# Designing a minibinder against FAAP24

The target is FA core complex associated protein 24 (FAAP24) from the bony fish group Clupeocephala, or possibly one domain of it. The binder is a helical miniprotein of 72 residues.

Target sequence: MVMEGNVKPATLLHAAPPYGHILTHERWRRSTLAQTLKGSVKTIFEEELGVVDFYLSNKTCVLYVSESDLVAGNSYRRNIVRFRNANSGLQAIVIVEKTPLSEQYFSGLQKFVVLELGLTLLPVSTAPEAAQLIAQLVSECHIFLFVYNSILVHTQ

Starting binder: SKSAKEIAEEAIALEKEAEARIKALKAKKQSGEDKEKIEIYEAGLAGLQYLRKKGKPVLLNPLIEAVKQYMQ

Predicted structure:
């Protein structure tokens, strides 16, 4: 094994959720997204997930970027970089709210997330849609993510 | 919001379009760009078929939109 004491490589120091569960950042406990998600998948709320919003497995993590994050300015970009850096070696997925208000930011976000950072970007219109997307990613994601990301990279 | 049936029907139509584009590209002398397009169309086609047959319309929908965008 390559893992050393004082270094936290993303793949070996993450608390992996038990099979059939996801880890969800405590900030989501009372959200509509988490309530919808609990109807489909068992979740464990965790206060110390850093910038990560969800761990779907020991291999897959999710950061959620809301419409208000996009409208408020560029601070979300720093969080996405921290998300990528803390989780190298995992399949890192950025879910973004794409709405009429936030749509103008999507093309730039897509270049940033997909081309510059090498992450997967998935748009949703609403929090319930995001919950459904997360639930399907938990049950089936590897081939989808490989194909989807390949197409987006070559569309840019 | 589209139903699962509507998403599946849209995927079938897009699969047929991808198949037609692959056939057209393979019928000529292929540039490096043509070979790349064939690879992407084949991956998209396989992904669409897989997700449709697995009954995953929520994942299928963003894949449909990605393939459509690439075809533009």
């Amino acid at each position: 094994m390559v893992m050393e004491g004082n270094v936290k490589p993303a793949t070996l120091l993450h608390a992996a959720p038990p099979y059939g569960h996801i880890l969800t950042h405590e900030r989501w406990r009372r959200s509509t997204l988490a309530q919808t998600l609990k109807g489909s998948v068992k979740t464990i709320f965790e206060e110390e997930l850093g910038v990560v919003d969800f761990y779907l497995s020991n291999k897959t993590c999710v950061l959620y970027v809301s419409e208000s994050d996009l409208v408020a300015g560029n601070s979300y970009r720093r969080n996405i970089v921290r998300f990528r850096n803390a989780n190298s070696g995992l399949q890192a997925i950025v879910i973004v709210e794409k709405t009429p208000l936030s749509e103008q930011y999507f093309s730039g976000l897509q270049k940033f997330v997909v081309l510059e950072l090498g992450l997967t970007l998935l748009p949703v219109s609403t929090a319930p849609e995001a919950a459904q997307l997360i639930a399907q990613l938990v049950s089936e994601c590897h081939i989808f993510l490989f194909v989807y990301n390949s197409i987006l990279v070559h569309t840019q | 919001s589209k139903s699962a049936k509507e998403i599946a029907e849209e995927a079938i139509a897009l699969e047929k379009e991808a198949e037609a584009r692959i056939k057209a590209l393979k019928a000529k002398k292929q540039s490096g760009e043509d070979k790349e397009k064939i690879e992407i169309y084949e991956a998209g086609l396989a992904g669409l078929q897989y997700l449709r047959k697995k009954g995953k319309p929520v994942l299928l929908n963003p894949l449909i939109e990605a393939v459509k965008q690439y075809m533009q």

The site lies mainly on the target's helical stretch from E129 to T155, beside a strand containing L122. It mixes nonpolar side chains with polar ones such as Q136, E140 and H154.

All structures and outcomes here come from a structural model: plausible predictions, untested by experiment. Each candidate adds mutations to the incumbent, the best design so far. Mutated residues always belong to the binder.

## Candidate 1

Problem: Binder A66, in helix 3, rests against target Y148 and I151. What does A66→Y do?

Solution: It is predicted to weaken binding greatly, and the model finds no reliable placement for the binder. A phenol ring probably needs more room than this spot offers. The starting design remains the incumbent.

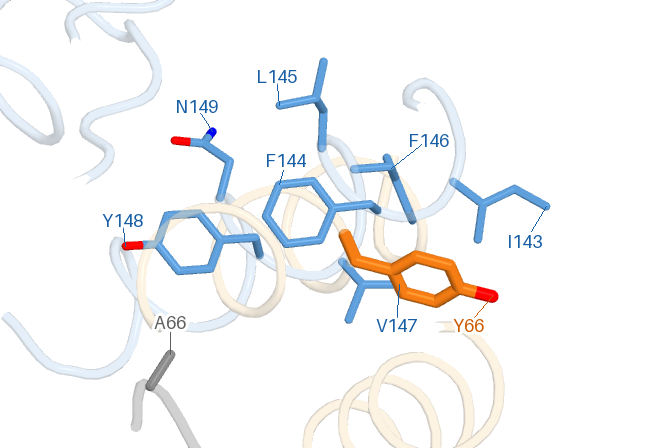
A66→Y overlaid on the incumbent's pose near target F144, V147 and Y148, with the old side chain gray, the new one orange and target residues blue. Only one of the repeated predictions is pictured each time, with dashes for its possible hydrogen bonds; the discussion ignores those that don't recur across predictions.

## Candidate 2

Problem: Y50, in helix 2, hydrogen-bonds to target E140 and lies against both it and I143. How does Y50→H fare?

Solution: The mutation is predicted to strengthen binding and is carried forward. Histidine keeps the hydrogen bond and the I143 contact, while binder L51 and L59 now reach E140. The smaller ring may let its neighbours settle closer while still donating a hydrogen bond to the carboxylate.

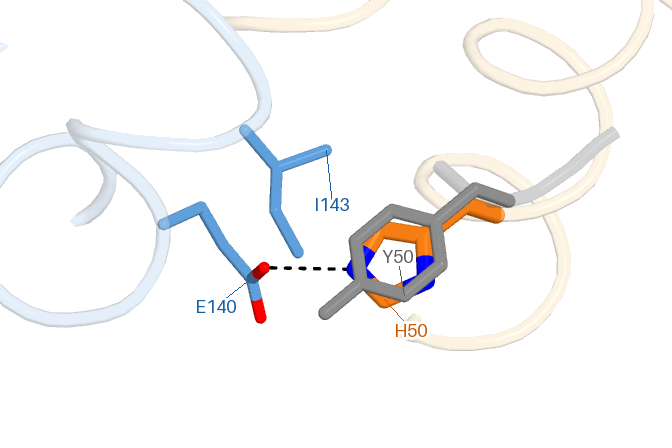
Y50→H with target E140 and I143.

## Candidate 3

Problem: In helix 3, A66 now contacts target Y148, and V67 grazes I151. What follows from A66→F + V67→I?

Solution: Together they are predicted to weaken binding, so neither is kept. F66 reaches target L122 and Y148, I67 skims V147 and I151, and binder L63 gains F144. However, binder I40 loses S150 and I151, and Q69 loses T155. Extra bulk may lever the binder away elsewhere, though neither mutation can be blamed alone.

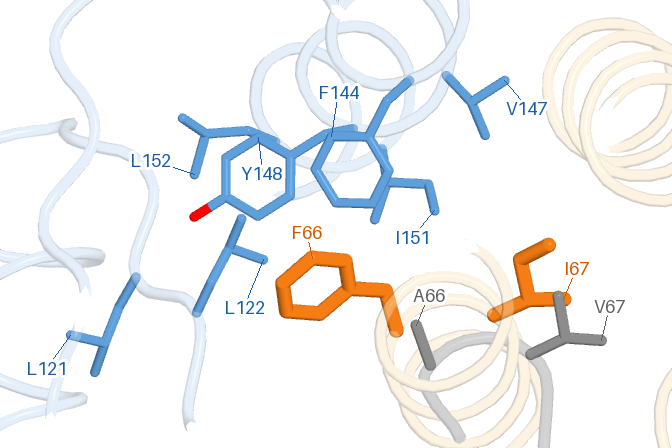
A66→F + V67→I with target L122, V147, Y148 and I151.

## Candidate 4

Problem: L59, in helix 3, nestles among target L133, Q136, L137, E140 and F144, and its backbone hydrogen-bonds to Q136. What is the effect of L59→K?

Solution: Predicted binding weakens sharply, with no dependable bound arrangement, and leucine stays. Although E140 is nearby, the surroundings are largely oily. Lysine probably buries a charge while giving up leucine's branched fit.

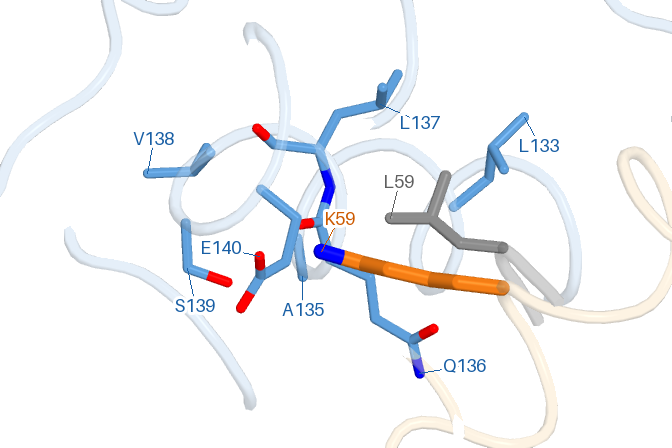
L59→K overlaid on the incumbent's pose near target L133, Q136, L137 and E140.

## Candidate 5

Problem: I40, in helix 2, touches target S150, I151 and H154, while L59 sits beside L133, L137 and F144. How does I40→S + L59→M compare?

Solution: The pair is predicted to weaken binding greatly and is dropped. The model cannot place the binder with confidence. Serine removes nonpolar surface and methionine trades a branched shape for a flexible one; either or both could be responsible.

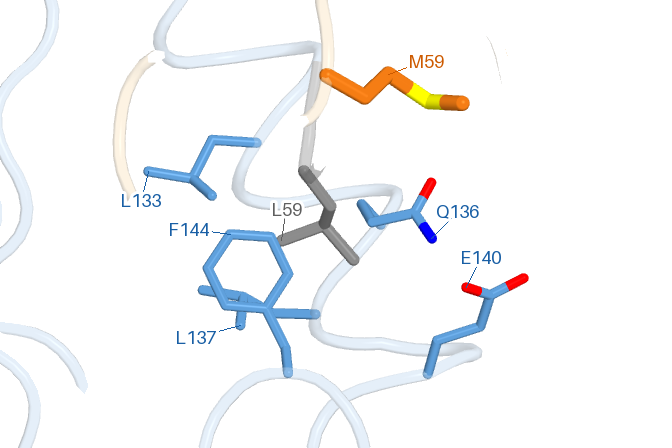
L59→M with target L133, Q136, L137, E140 and F144.

## Candidate 6

Problem: G47, in helix 2, just brushes target V147, and Y70, in helix 3, lies across I151, H154 and T155. What happens with G47→A + Y70→N?

Solution: A large weakening of binding is predicted, and no trustworthy complex emerges. The added methyl may crowd V147, or asparagine may be too small and polar to replace the ring. The effects cannot be separated, and the incumbent stands.

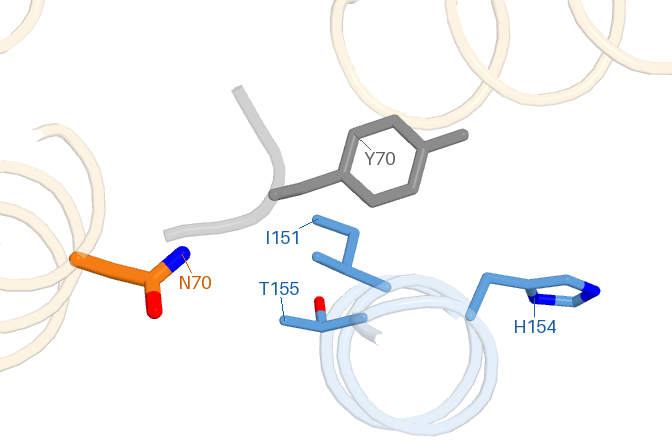
Y70→N overlaid on the incumbent's pose near target I151, H154 and T155.

## Candidate 7

Problem: A66 contacts target Y148 through its methyl group. What does A66→E bring?

Solution: It is predicted to weaken binding greatly, so alanine stays. Glutamate touches Y148 and L152, and binder K56 hydrogen-bonds to S139, but binder I40 loses S150 and Y70 loses I151. As with the aromatic replacements, size is a likely problem, here compounded by a charge in nonpolar surroundings.

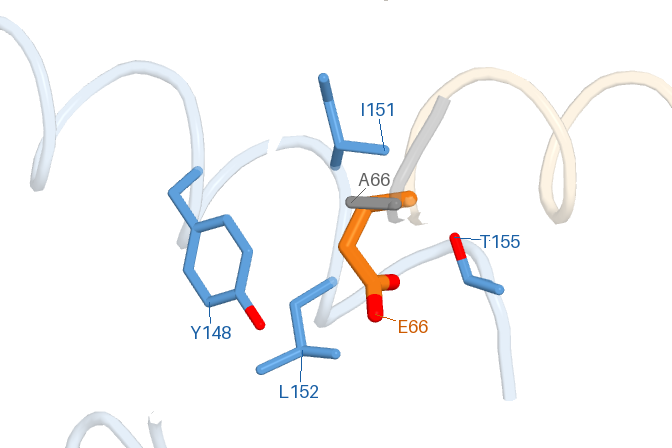
A66→E with target Y148, I151, L152 and T155.

## Candidate 8

Problem: H50 hydrogen-bonds to target E140 and leans on I143. How does H50→Q perform?

Solution: Glutamine is predicted to weaken binding and is not adopted. It keeps I143 but lacks the hydrogen bond, and binder L51 shifts from E140 to F144. Binder K54 gains a salt bridge to E140 and K56 a hydrogen bond to S139, apparently without compensating. A ring may hold the donor in place better than a flexible chain.

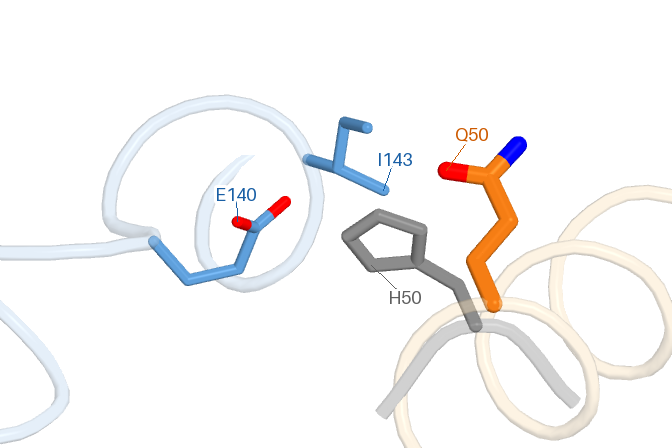
H50→Q with target E140 and I143.

## Candidate 9

Problem: A43, in helix 2, makes only glancing contact with target V147. What comes of A43→F?

Solution: Binding is predicted to weaken, and the incumbent is unchanged. The ring meets target F146 without engaging V147, while binder E36 loses its hydrogen bond to H154 and I40 loses S150. Phenylalanine may be too broad and rigid for this space.

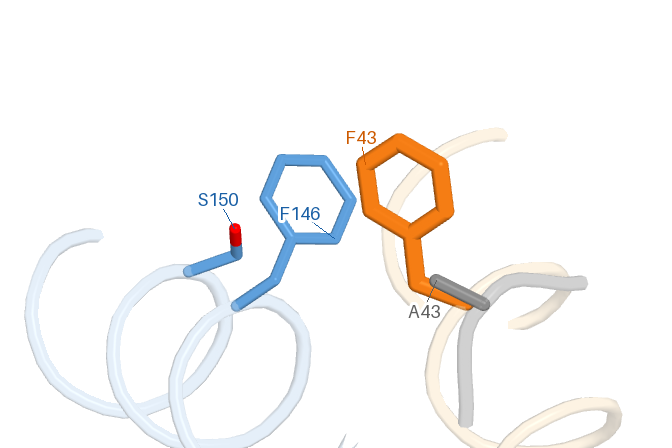
A43→F with target F146 and S150.

## Candidate 10

Problem: L63, in helix 3, sits against target V147 and Y148. What is the result of L63→K?

Solution: The mutation is predicted to weaken binding severely, leaving the binder's position uncertain, and is discarded. Lysine would probably have to shed water from its charged tip on a nonpolar patch, with little in return.

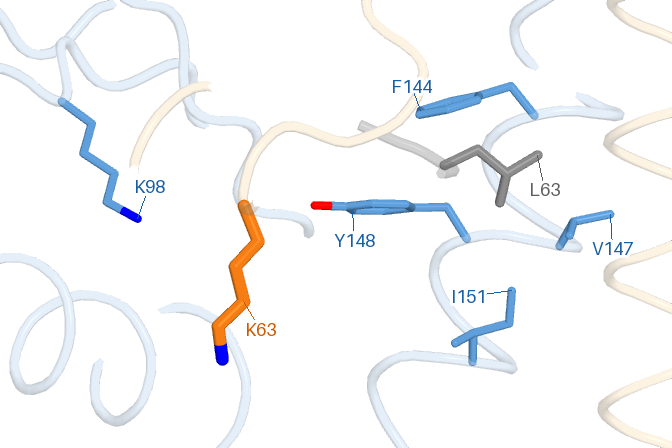
L63→K overlaid on the incumbent's pose near target F144, V147, Y148 and I151.

## Candidate 11

Problem: H50 touches target I143 and hydrogen-bonds to the acidic E140. What does H50→K change?

Solution: Lysine is predicted to weaken binding, so histidine remains. K50 keeps I143 but loses the hydrogen bond. Binder K54 forms the salt bridge to E140 instead, and K56 bonds to S139, much as with glutamine. Geometry seems to matter more at position 50 than opposite charge.

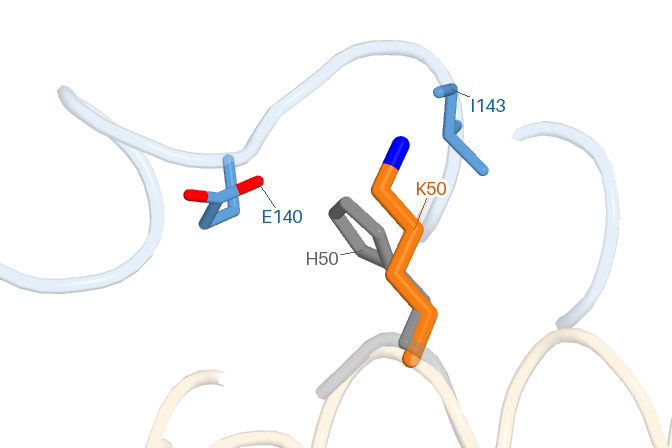
H50→K with target E140 and I143.

## Candidate 12

Problem: Q69, in helix 3, contacts target T155. How does Q69→N compare?

Solution: Predicted binding is essentially unchanged, and Q69 is retained. The shorter amide only skims T155, suggesting that this peripheral contact contributes little.

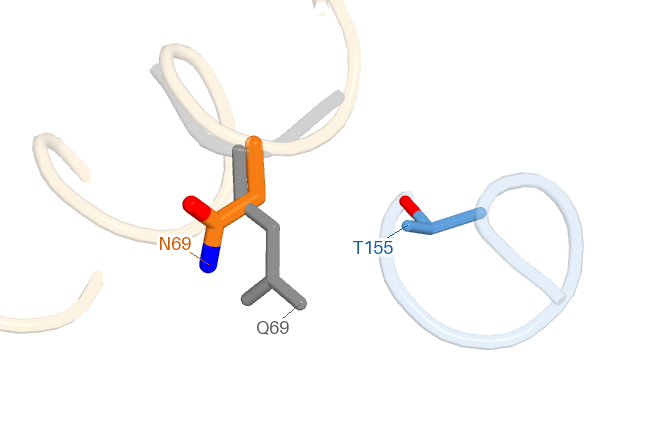
Q69→N with target T155.

## Candidate 13

Problem: L51, in helix 2, touches target E140, and K56, in the following loop, lies along Q136 and E140. What does L51→F + K56→H do?

Solution: The combination is predicted to weaken binding and is set aside. F51 adds I143 and F144, H56 keeps lysine's partners, and binder I40 loses S150. The contacts do not clearly explain the result. Added bulk or the loss of positive charge near E140 could each contribute.

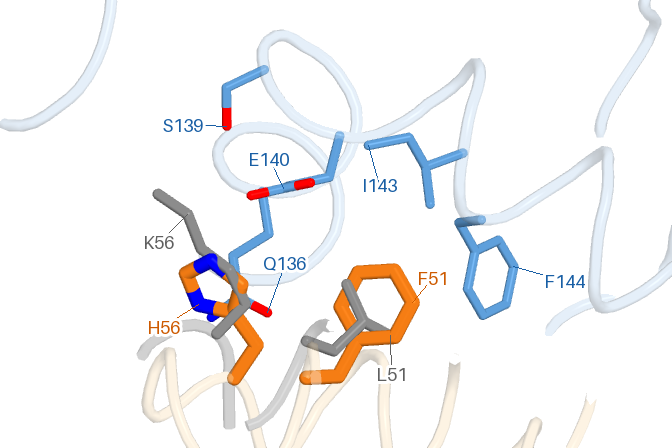
L51→F + K56→H with target Q136, E140, I143 and F144.

## Candidate 14

Problem: E36, in helix 2, touches and hydrogen-bonds to target H154. What follows from E36→Q?

Solution: Binding is predicted to stay about the same, and the incumbent holds. Glutamine preserves both interactions, so the negative charge appears unnecessary.

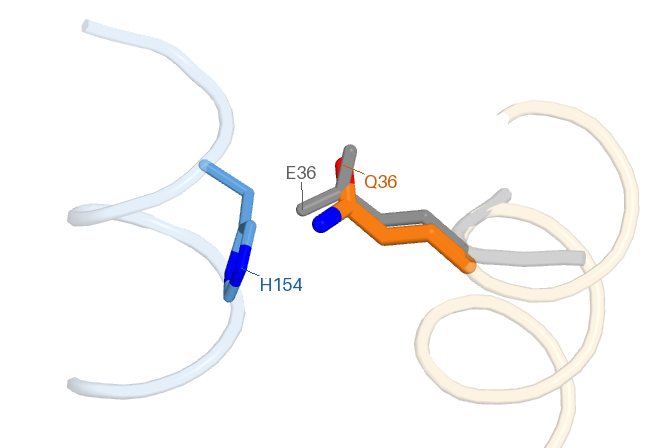
E36→Q with target H154.

## Candidate 15

Problem: P62, in helix 3, rests on target F144. How does P62→H fare?

Solution: It is predicted to strengthen binding greatly and joins Y50→H in the new incumbent. Histidine keeps F144, reaches L122 and L133, and hydrogen-bonds to the backbone of target P123, although binder V58 loses Q132. The ring probably fills space between the target's helix and strand while satisfying a backbone polar group. Removing proline may also steady the binder's helix.

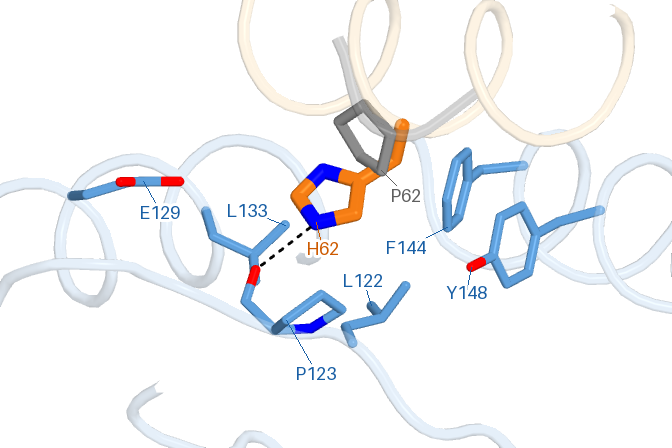
P62→H with target L122, P123, L133 and F144.

## Candidate 16

Problem: With H62 in place, E36 still touches and hydrogen-bonds to target H154. What does E36→Q do in this setting?

Solution: Again no appreciable change in binding is predicted, and E36 stays. Glutamine maintains the H154 interactions, and binder V58 regains Q132 without evident benefit. Acid and amide seem interchangeable here.

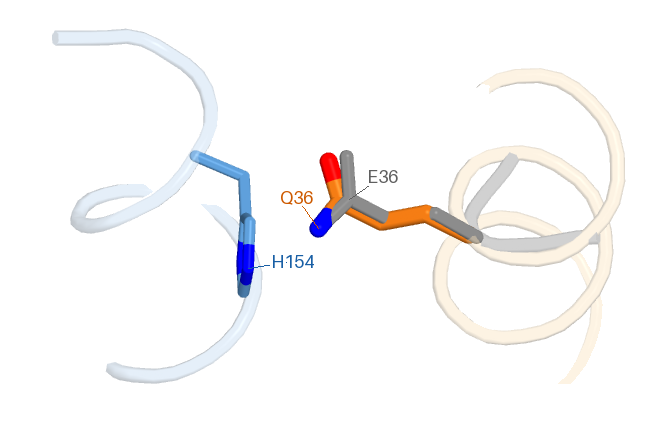
E36→Q with target H154.

## Candidate 17

Problem: E6, in helix 1, has no lasting contact with the target. What is the effect of E6→Q?

Solution: Predicted binding holds level, and the mutation is not kept. Binder V58 picks up target Q132, but Q6 also stays clear of the target, which probably explains the indifference.

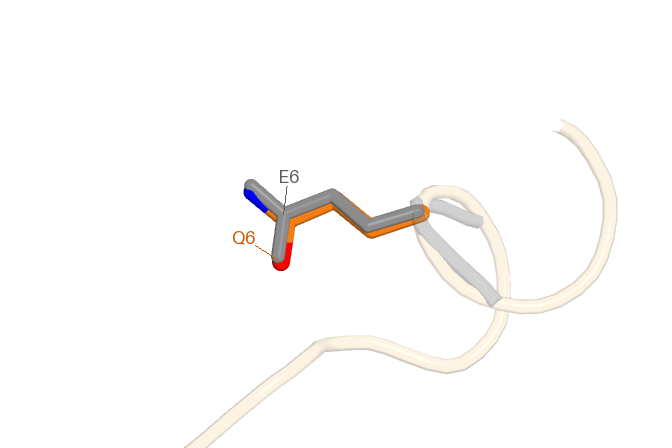
E6→Q, with no target residue close enough to be drawn.

## Candidate 18

Problem: A4, in helix 1, makes no persistent target contact, and A43, in helix 2, grazes target V147. What happens with A4→P + A43→L?

Solution: The pair is predicted to strengthen binding, and both mutations are kept. L43 fits against target F146 and V147, while P4 remains away from the interface. Binder V58 regains Q132, and E36 loses its hydrogen bond to H154. Leucine may fill the space more comfortably than phenylalanine, but without separate tests the gain cannot be assigned to either mutation.

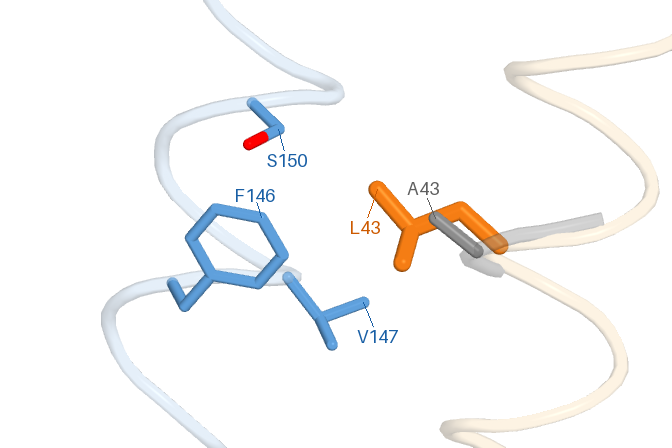
A43→L with target F146, V147 and S150.

## The resulting design

The best design is candidate 18, carrying A4→P + A43→L + Y50→H + P62→H. It is predicted to bind far more strongly than the starting design, and its interface is modelled with confidence.

Final binder: SKSPKEIAEEAIALEKEAEARIKALKAKKQSGEDKEKIEIYELGLAGLQHLRKKGKPVLLNHLIEAVKQYMQ

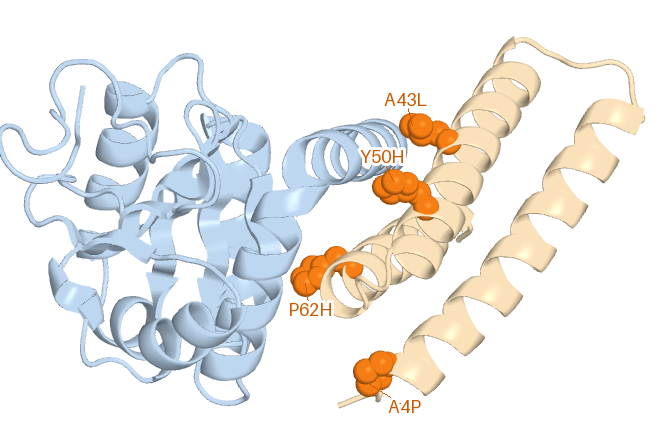
The whole final complex, with the target pale blue, the binder pale orange and the side chains that differ from the start as orange spheres.

## What this target wants from a binder

The predictions favor a nonpolar core with well-placed hydrogen bonds. Leucines at binder positions 59 and 63 cover target L137, F144 and V147, while the backbone of V58 and L59 bonds to Q136. Histidine suits position 50, facing target E140, and position 62, where reaching L122 and the P123 backbone accompanies the largest predicted gain. Position 66 favors a small alanine against target Y148.

With less certainty, because they change only in pairs, the predictions support binder L43 against target F146 and V147, and I40 and Y70 against I151 and H154. Binder positions 6, 36 and 69 tolerate conservative polar swaps.

The predictions argue against charges at binder positions 59, 63 and 66, aromatic bulk at 43 and 66, and flexible glutamine or lysine at 50. Extra contacts alone are a poor guide, since several candidates gain them and are still predicted to bind more weakly.